# Mutating a helical minibinder against ribosomal protein uS11

Target, small ribosomal subunit protein uS11 from Rubrobacter xylanophilus: MGRQRQQRSRGSRSRRRVRKNISTAVVHIKSSFNNTIISVTDQEGNVIAWESAGSMGFKGSRKSTPYAAQMTAESAANKAMEHGVKRVDIQVKGHGSGRDMAARTFQAMGIEVLSIKDVTGQPHNGCRPPKRRRG

Starting binder, 69 residues: GEEDEEEEEIRELLDDAYFMLPIFYRALRRAGGSMSPAEIRRARRHLRRYIAYIREELEEFIRRRRRRQ

Here is the predicted structure of the unmutated complex.
């Protein structure tokens, strides 16, 4: 008559599955006329997810459409939510047509957008920065 | 003209990289201090995926130029 009385691990609380959600993350969006790139980081700066219109398979001029930006943001948001992200601060660089679409997509996915900061220009500098437009 | 458009396309690819690489670099710079092995592996995985993406973009650019000949 054998009995199993094996206690392999004595830790009880240390073996608990405590899911540490990354509840607040930072979203970095670069939206240019040729592409949209989105990167999500935790509060320590570690990349949780990134996606671009190109990495989603859009090619050529299709990378610059609002639809491509939407799909890119959906993918990045889904990956972020797999890490438990519920709230984001958004930093946007550039003035491409997908800028608003990407931010709205995060909201539509159910992620609370705490702030949106445009880091392309310097709106606090009394209206307009000195003009350095193209080429 | 057309030379300006090609130069702008390459410049945009470089600008995308300039945007993304500091994010990866910051994580790697911390690796000598406070990053866990798992965090380092994740950063490397994301960086490798980004490099593969850049390679594909360059191949597509070259492919388009070859079709014009």
């Amino acid at each position: 008559m054998g009995r199993q009385r094996q206690q392999r691990s004595r830790g009880s609380r240390s073996r608990r599955r405590v899911r540490k959600n990354i509840s607040t993350a930072v979203v970095h969006i670069k939206s240019s006329f040729n592409n949209t790139i989105i990167s999500v980081t935790d509060q320590e700066g570690n990349v949780i997810a990134w996606e671009s219109a190109g990495s989603m398979g859009f090619k050529g001029s299709r990378k610059s459409t609002p639809y491509a930006a939407q799909m890119t943001a959906e993918s990045a948001a889904n990956k972020a939510m797999e890490h438990g992200v519920k709230r984001v601060d958004i930093q946007v660089k550039g003035h491409g047509s997908g800028r608003d679409m990407a931010a709205r997509t995060f909201q539509a996915m159910g992620i609370e957008v705490l702030s949106i900061k445009d880091v392309t220009g310097q709106p606090h500098n009394g209206c307009r920065p000195p003009k350095r437009r193209r080429g | 003209g057309e030379e300006d458009e090609e130069e702008e396309e390459i410049r945009e690819l470089l600008d995308d990289a300039y945007f993304m690489l500091p994010i990866f670099y910051r994580a790697l710079r911390r690796a000598g201090g406070s990053m866990s092995p798992a965090e380092i592996r994740r950063a490397r995985r994301h960086l490798r995926r980004y490099i593969a993406y850049i390679r594909e973009e360059l191949e597509e650019f070259i492919r388009r130029r070859r079709r014009r000949q």

The site is a sheet on the target bearing Ile37, Val47 and Trp50, bordered by charged residues such as Lys30, Glu44 and Glu51. Two binder helices lie against it. All structures here are modeled, so every effect on binding is a prediction, not a measurement.

Each mutant is built on the reference, the best design so far. Residues belong to the binder unless assigned to the target.

## Phe24Leu, Tyr50Phe

Phe24, in the first helix, rests on target Val47; Tyr50, in the second, on target Trp50. Predicted affinity improves over the starting design, and both mutations are carried forward. The new residues keep the same partners. A smaller side chain or the missing hydroxyl may suit this nonpolar patch, but the two effects are not separated.

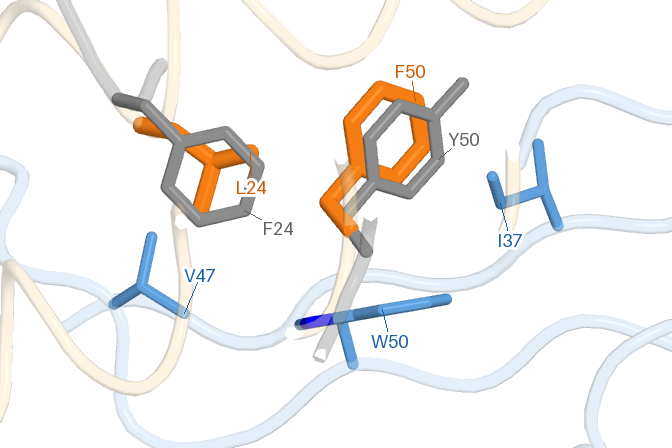
Tyr50Phe and Phe24Leu near target Ile37, Val47 and Trp50, with old side chains gray, new ones orange and target residues blue. In every panel, a dashed line is a polar contact in that particular model; only those that persist from model to model count as bonds in the text.

## Asp16Asn, Tyr18Phe, Arg30Trp

Asp16 forms a salt bridge with target Lys30 and a hydrogen bond with target Asn35. Arg30 pairs with target Glu44, while Tyr18 has no lasting partner. Against the reference, this mutant is predicted to be far worse. Asn16 hydrogen-bonds to the lysine but loses the asparagine, and neither Phe18 nor Trp30 engages. Removing two salt bridges is a plausible cause.

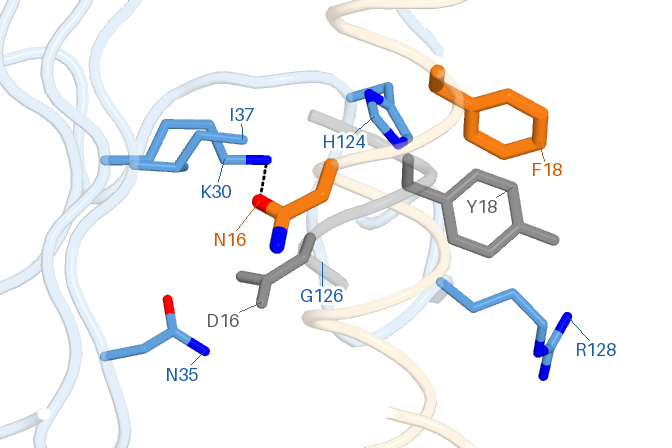
Asp16Asn and Tyr18Phe, with target residues including Lys30, Asn35 and Ile37.

## Phe19Tyr, Ile23Leu, Arg26Lys, Arg49Met

Phe19 lies across target His28, Ile29, Lys30 and Ile37. Ile23 meets target His28, and Arg26 grazes target Glu44 and Gly45. Arg49 leans on target Trp50, bonds to its backbone and pairs with target Glu51. Modeled binding deteriorates. Leu23 and Lys26 change little, but Tyr19 shifts to target Lys30 and Lys93, and Met49 only brushes the tryptophan. Either the displaced ring or the lost arginine bonds could be responsible.

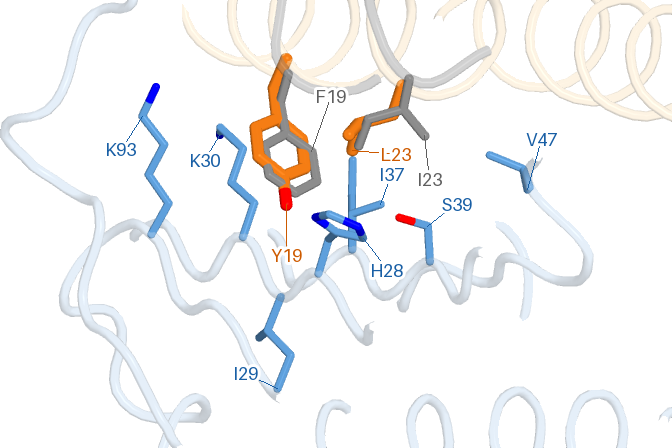
Phe19Tyr and Ile23Leu, with target residues including His28, Lys30, Ile37 and Lys93.

## Ile23Leu, Arg49Gln, Tyr53Gly

Alongside the Ile23 and Arg49 contacts just described, Tyr53 hydrogen-bonds to target Asn35 and Ser52 and covers target Trp50, Gly54 and Ser55. Predicted affinity declines steeply, and no reliable complex emerges. Glycine removes the whole ring and tends to weaken helices, while glutamine cannot form a salt bridge, so the second helix probably loses its hold.

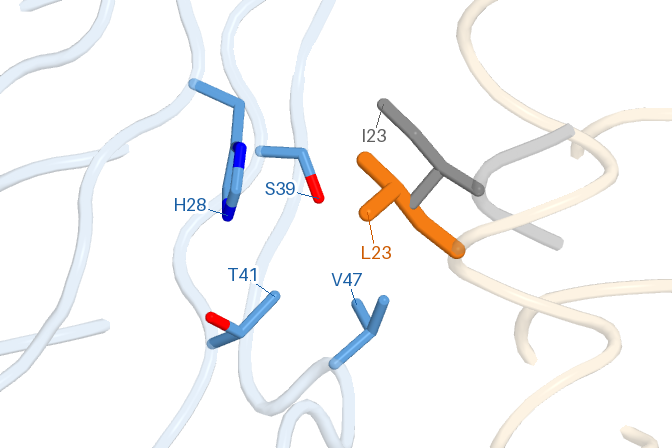
Ile23Leu beside target His28, Ser39, Thr41 and Val47.

## Glu12Ile, Asp15Pro, Asp16Glu, Ile23Arg

Glu12 hydrogen-bonds to target Ser32 and touches target Asn34. Asp15 skims target Lys30, the charge partner of Asp16, and Ile23 meets target His28. The mutant scores as a far worse predicted binder, with its placement uncertain. Proline within the first helix is a natural suspect, though the other mutations may contribute.

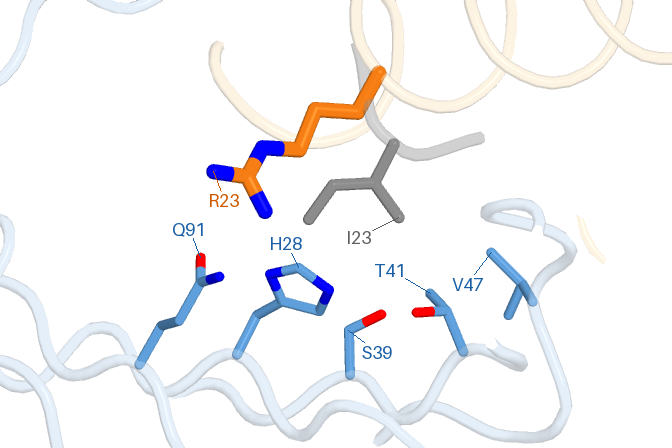
Ile23Arg overlaid on the reference pose, near target His28, Ser39, Thr41, Val47 and Gln91.

## Asp16Asn, Arg26Ala, Arg30Glu

Asp16 and Arg30 hold their salt bridges to target Lys30 and Glu44, and Arg26 sits at the rim. Computed binding deteriorates sharply. Asn16 again gives up the charge pair and the bond to target Asn35. Ala26 makes only glancing contact, and Glu30 finds no partner, perhaps repelled by target Glu44.

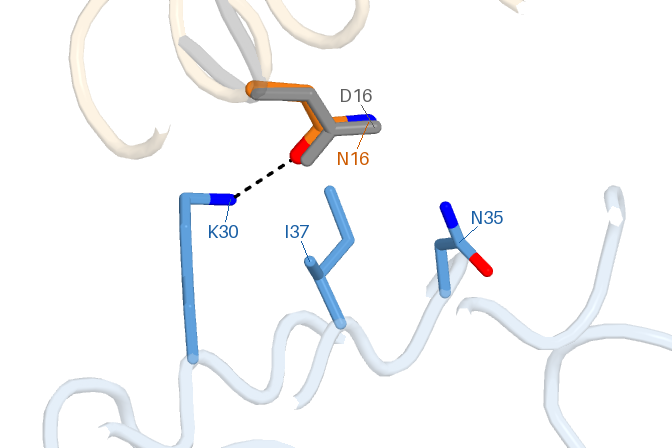
Asp16Asn beside target Lys30, Asn35 and Ile37.

## Asp16Ile, Arg49Phe

These residues pair with target Lys30 and Glu51, respectively, one from each helix. Expected affinity drops far below the reference, and the model cannot settle on a binding mode. Nonpolar replacements likely leave both target charges without partners.

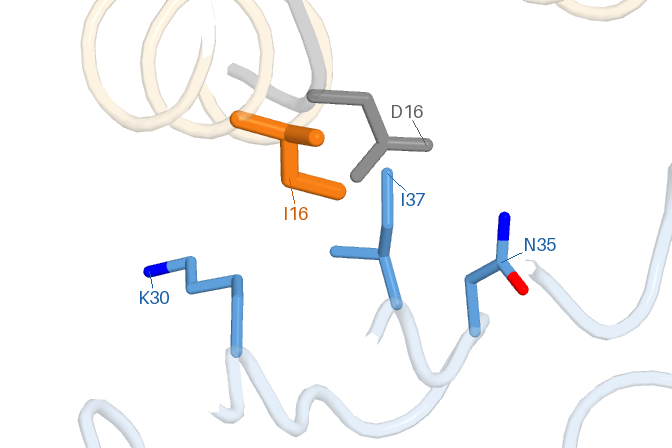
Asp16Ile beside target Lys30, Asn35 and Ile37.

## Met20Ile, Leu24Ala, Arg26Lys

Met20 reaches target Ile37, Ser39 and Trp50, Leu24 touches target Val47, and Arg26 is peripheral. The prediction is far worse than for the reference, with no dependable docked structure. Branched isoleucine lacks methionine's reach and alanine is small, so the center may be underfilled.

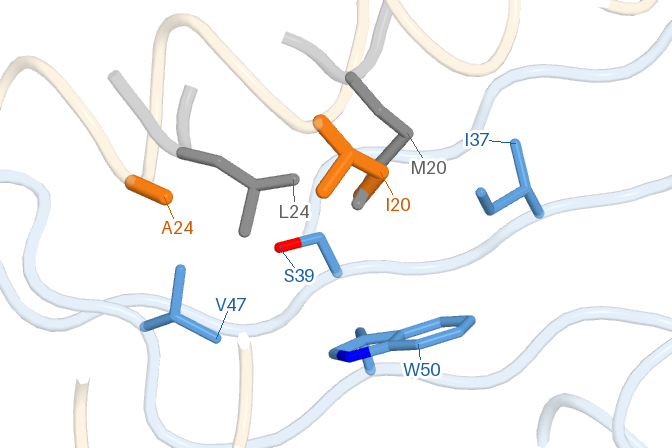
Met20Ile and Leu24Ala near target Ile37, Ser39, Val47 and Trp50.

## Glu12Arg, Asp16Trp, Phe19Tyr, Arg30Ser

The original residues span the first helix, meeting target Ser32, Lys30, Ile37 and Glu44, respectively. Modeled binding weakens greatly, and the binder's position is unresolved. Bulky tryptophan in place of a small acid may be disruptive, but it is not tested alone.

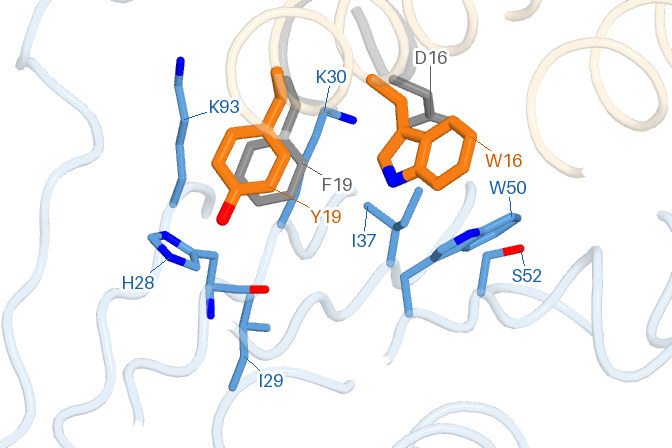
Phe19Tyr and Asp16Trp overlaid on the reference pose, with target residues including His28, Lys30 and Ile37.

## Ala27Ser, Arg30Gln, Ile51Leu, Ala52Arg

Ala27 touches target Asn46 and Arg30 pairs with target Glu44; Ile51 and Ala52 make no persistent contact. Predicted affinity shows no real departure from the reference, which stays in place. Ser27 and Gln30 hydrogen-bond to the backbone of target Val47 and Glu44, respectively. These bonds may offset the lost salt bridge, which appears dispensable.

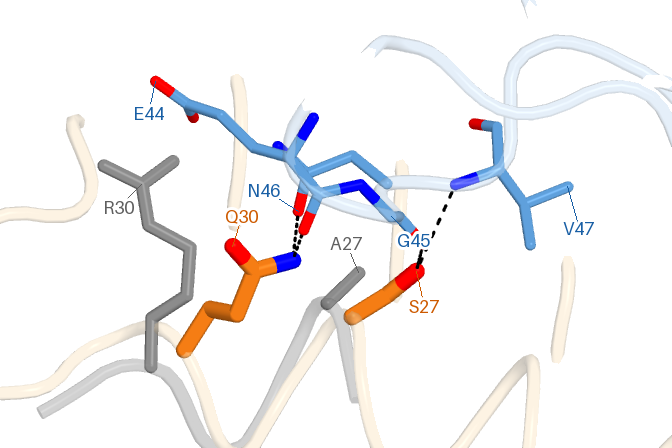
Ala27Ser and Arg30Gln along target Glu44, Gly45, Asn46 and Val47.

## Glu12Asp, Asp15Glu, Glu39Leu

Glu12 bonds to target Ser32, Asp15 skims target Lys30, and Glu39 has no steady partner. This mutant is predicted to bind better and becomes the reference. Asp12 hydrogen-bonds to target Asn34 instead, and Ala27 gains contact with target Val47, while positions 15 and 39 engage no more than before. The shorter acid may fit this target loop better, though the credit cannot be assigned.

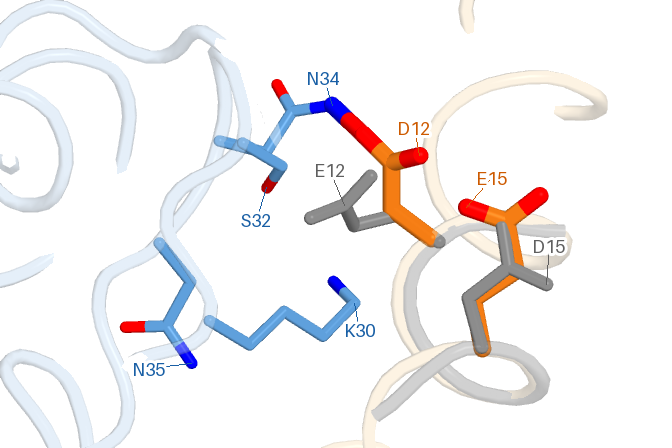
Glu12Asp and Asp15Glu near target Lys30, Ser32, Asn34 and Asn35.

## Met20Gln, Arg49Tyr

Both old residues contact target Trp50, with Met20 also on target Ile37 and Arg49 paired with target Glu51. Computed binding falls off heavily, leaving no trustworthy arrangement. Glutamine brings a polar amide to a largely nonpolar patch and tyrosine lacks the charge; either could explain the loss.

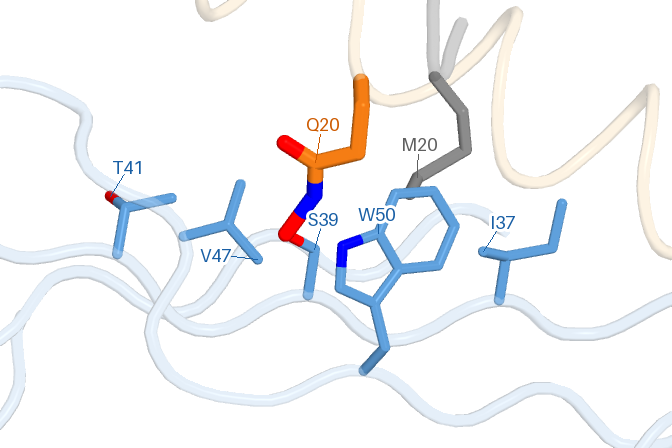
Met20Gln beside target Ile37, Ser39, Thr41, Val47 and Trp50.

## Tyr18Glu, Ala27Ser, Arg30Asn, Arg65Ile

Ala27 touches target Asn46 and Val47, and Arg30 now bonds to the backbone of target Glu44. Tyr18 and Arg65 have no stable partners. Predicted affinity improves, and all four mutations are carried forward. Ser27 adds a hydrogen bond to the backbone of target Val47, Asn30 preserves the bond to target Glu44, and Leu24 loses its contact. Similar bonds accompanied a neutral result earlier, so the contacts do not fully explain the gain.

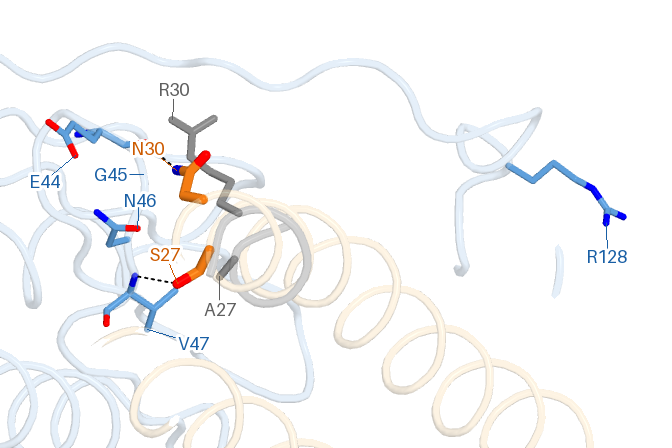
Arg30Asn and Ala27Ser, with target residues including Glu44, Asn46 and Val47.

## Arg49Ser, Tyr53Leu

Both residues flank target Trp50, with Arg49 reaching target Glu51 and Tyr53 bonding to target Asn35 and Ser52. The mutant is predicted to be worse than the reference. Ser49 hydrogen-bonds to the tryptophan, and Leu53 keeps much of the packing. However, the salt bridge and tyrosine's hydrogen bonds disappear, suggesting that packing alone is insufficient here.

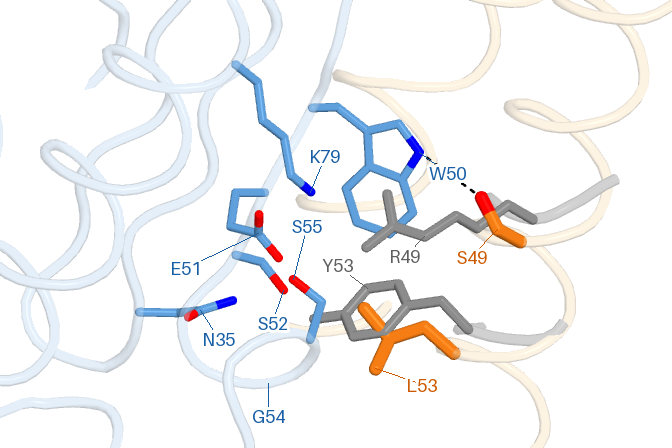
Tyr53Leu and Arg49Ser, with target residues including Asn35, Trp50, Glu51 and Ser52.

## Glu9Arg, Glu15Phe, Asp16Thr, Glu57Asp

Glu9 and Glu15 lightly touch target Asn34 and Lys30, while Asp16 and Glu57 form salt bridges with target Lys30 and Lys63. Modeled binding deteriorates markedly. Phe15 rests on target Lys30 and Thr16 on target Ile37, but Arg9 and Asp57 make no lasting contact, and Asp12 loses its hydrogen bond. The new packing probably cannot replace the two charge pairs.

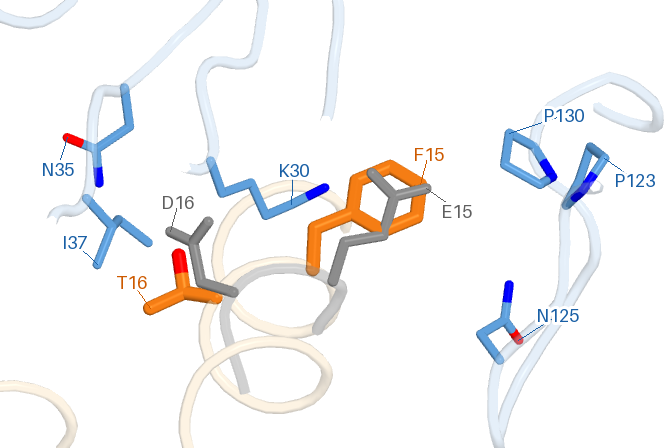
Asp16Thr and Glu15Phe, with target residues including Lys30, Asn35 and Ile37.

## Glu9Asp, Phe19Met, Met20Arg, Arg49Lys

Glu9 is peripheral, Phe19 and Met20 share target Ile37, and Arg49 binds target Trp50 and Glu51. Expected affinity suffers a large decline, with no convincing complex. Lys49 retains its charge, but Met19 lacks the ring and Arg20 puts a charge into the nonpolar center, which is likely costly.

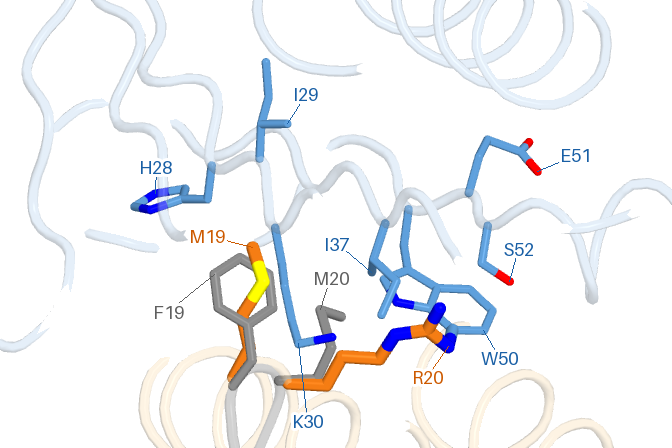
Phe19Met and Met20Arg, with target residues including His28, Lys30, Ile37 and Trp50.

## Ile23Thr, Ser27Glu, Glu57Arg

Ile23 meets target His28, Ser27 bonds to the backbone of target Val47, and Glu57 pairs with target Lys63. The predicted result is far worse. Thr23 leaves the histidine, Glu27 loses the backbone bond, and Arg57 puts a positive charge near the lysine. His46 also slips off target Trp50. Repulsion and looser packing may both contribute.

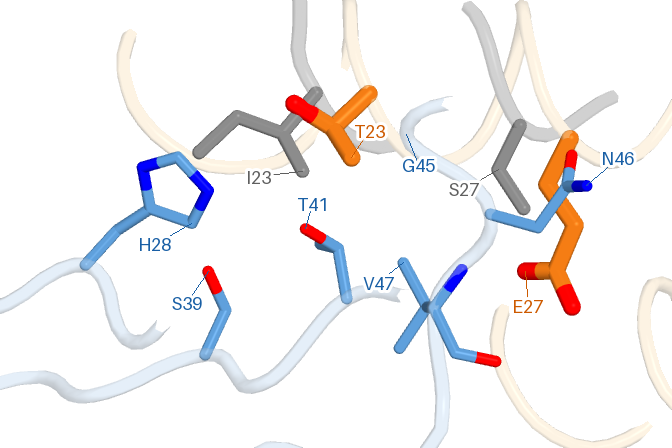
Ser27Glu and Ile23Thr, with target residues including His28, Thr41, Asn46 and Val47.

## The final design

The best design carries Glu12Asp, Asp15Glu, Tyr18Glu, Phe24Leu, Ala27Ser, Arg30Asn, Glu39Leu, Tyr50Phe and Arg65Ile. It is predicted to bind far better than the start, with a confidently modeled interface.

Final sequence: GEEDEEEEEIRDLLEDAEFMLPILYRSLRNAGGSMSPALIRRARRHLRRFIAYIREELEEFIRRIRRRQ

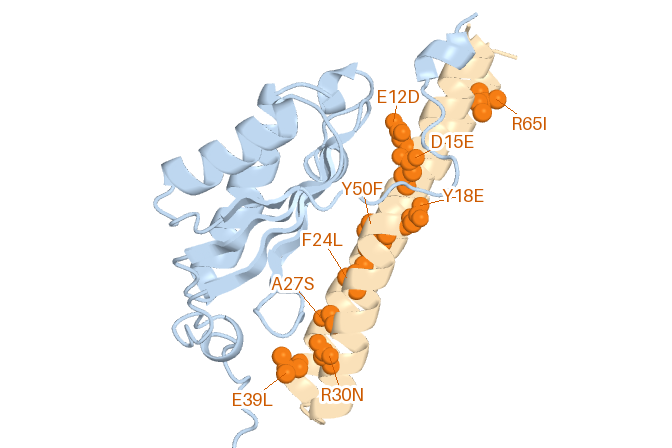
The whole final complex, target pale blue and binder pale orange, with side chains that differ from the start as orange spheres.

## What uS11 asks of a binder

Because mutations come in groups, preferences at single positions are inferences. The predictions favor a nonpolar center, with Phe19, Met20, Ile23 and Phe50 covering target His28, Ile37 and Trp50. His46, never mutated, adds backbone hydrogen bonds to target Ile48 and Trp50, and Tyr53 supplies both a ring and hydrogen bonds.

Around this center, they favor matched charges: Asp16 for target Lys30, Arg49 for target Glu51 and Glu57 for target Lys63. Every mutant altering one of these fares worse. At the edges, short polar residues fit: Asp12 at target Asn34, and Ser27 and Asn30 along exposed target backbone.

The changes to avoid, by these predictions, are polar or charged residues at positions 20 and 23, loss of the aspartate at 16 or arginine at 49, a positive charge facing target Lys63, and proline or glycine within the contacting helices.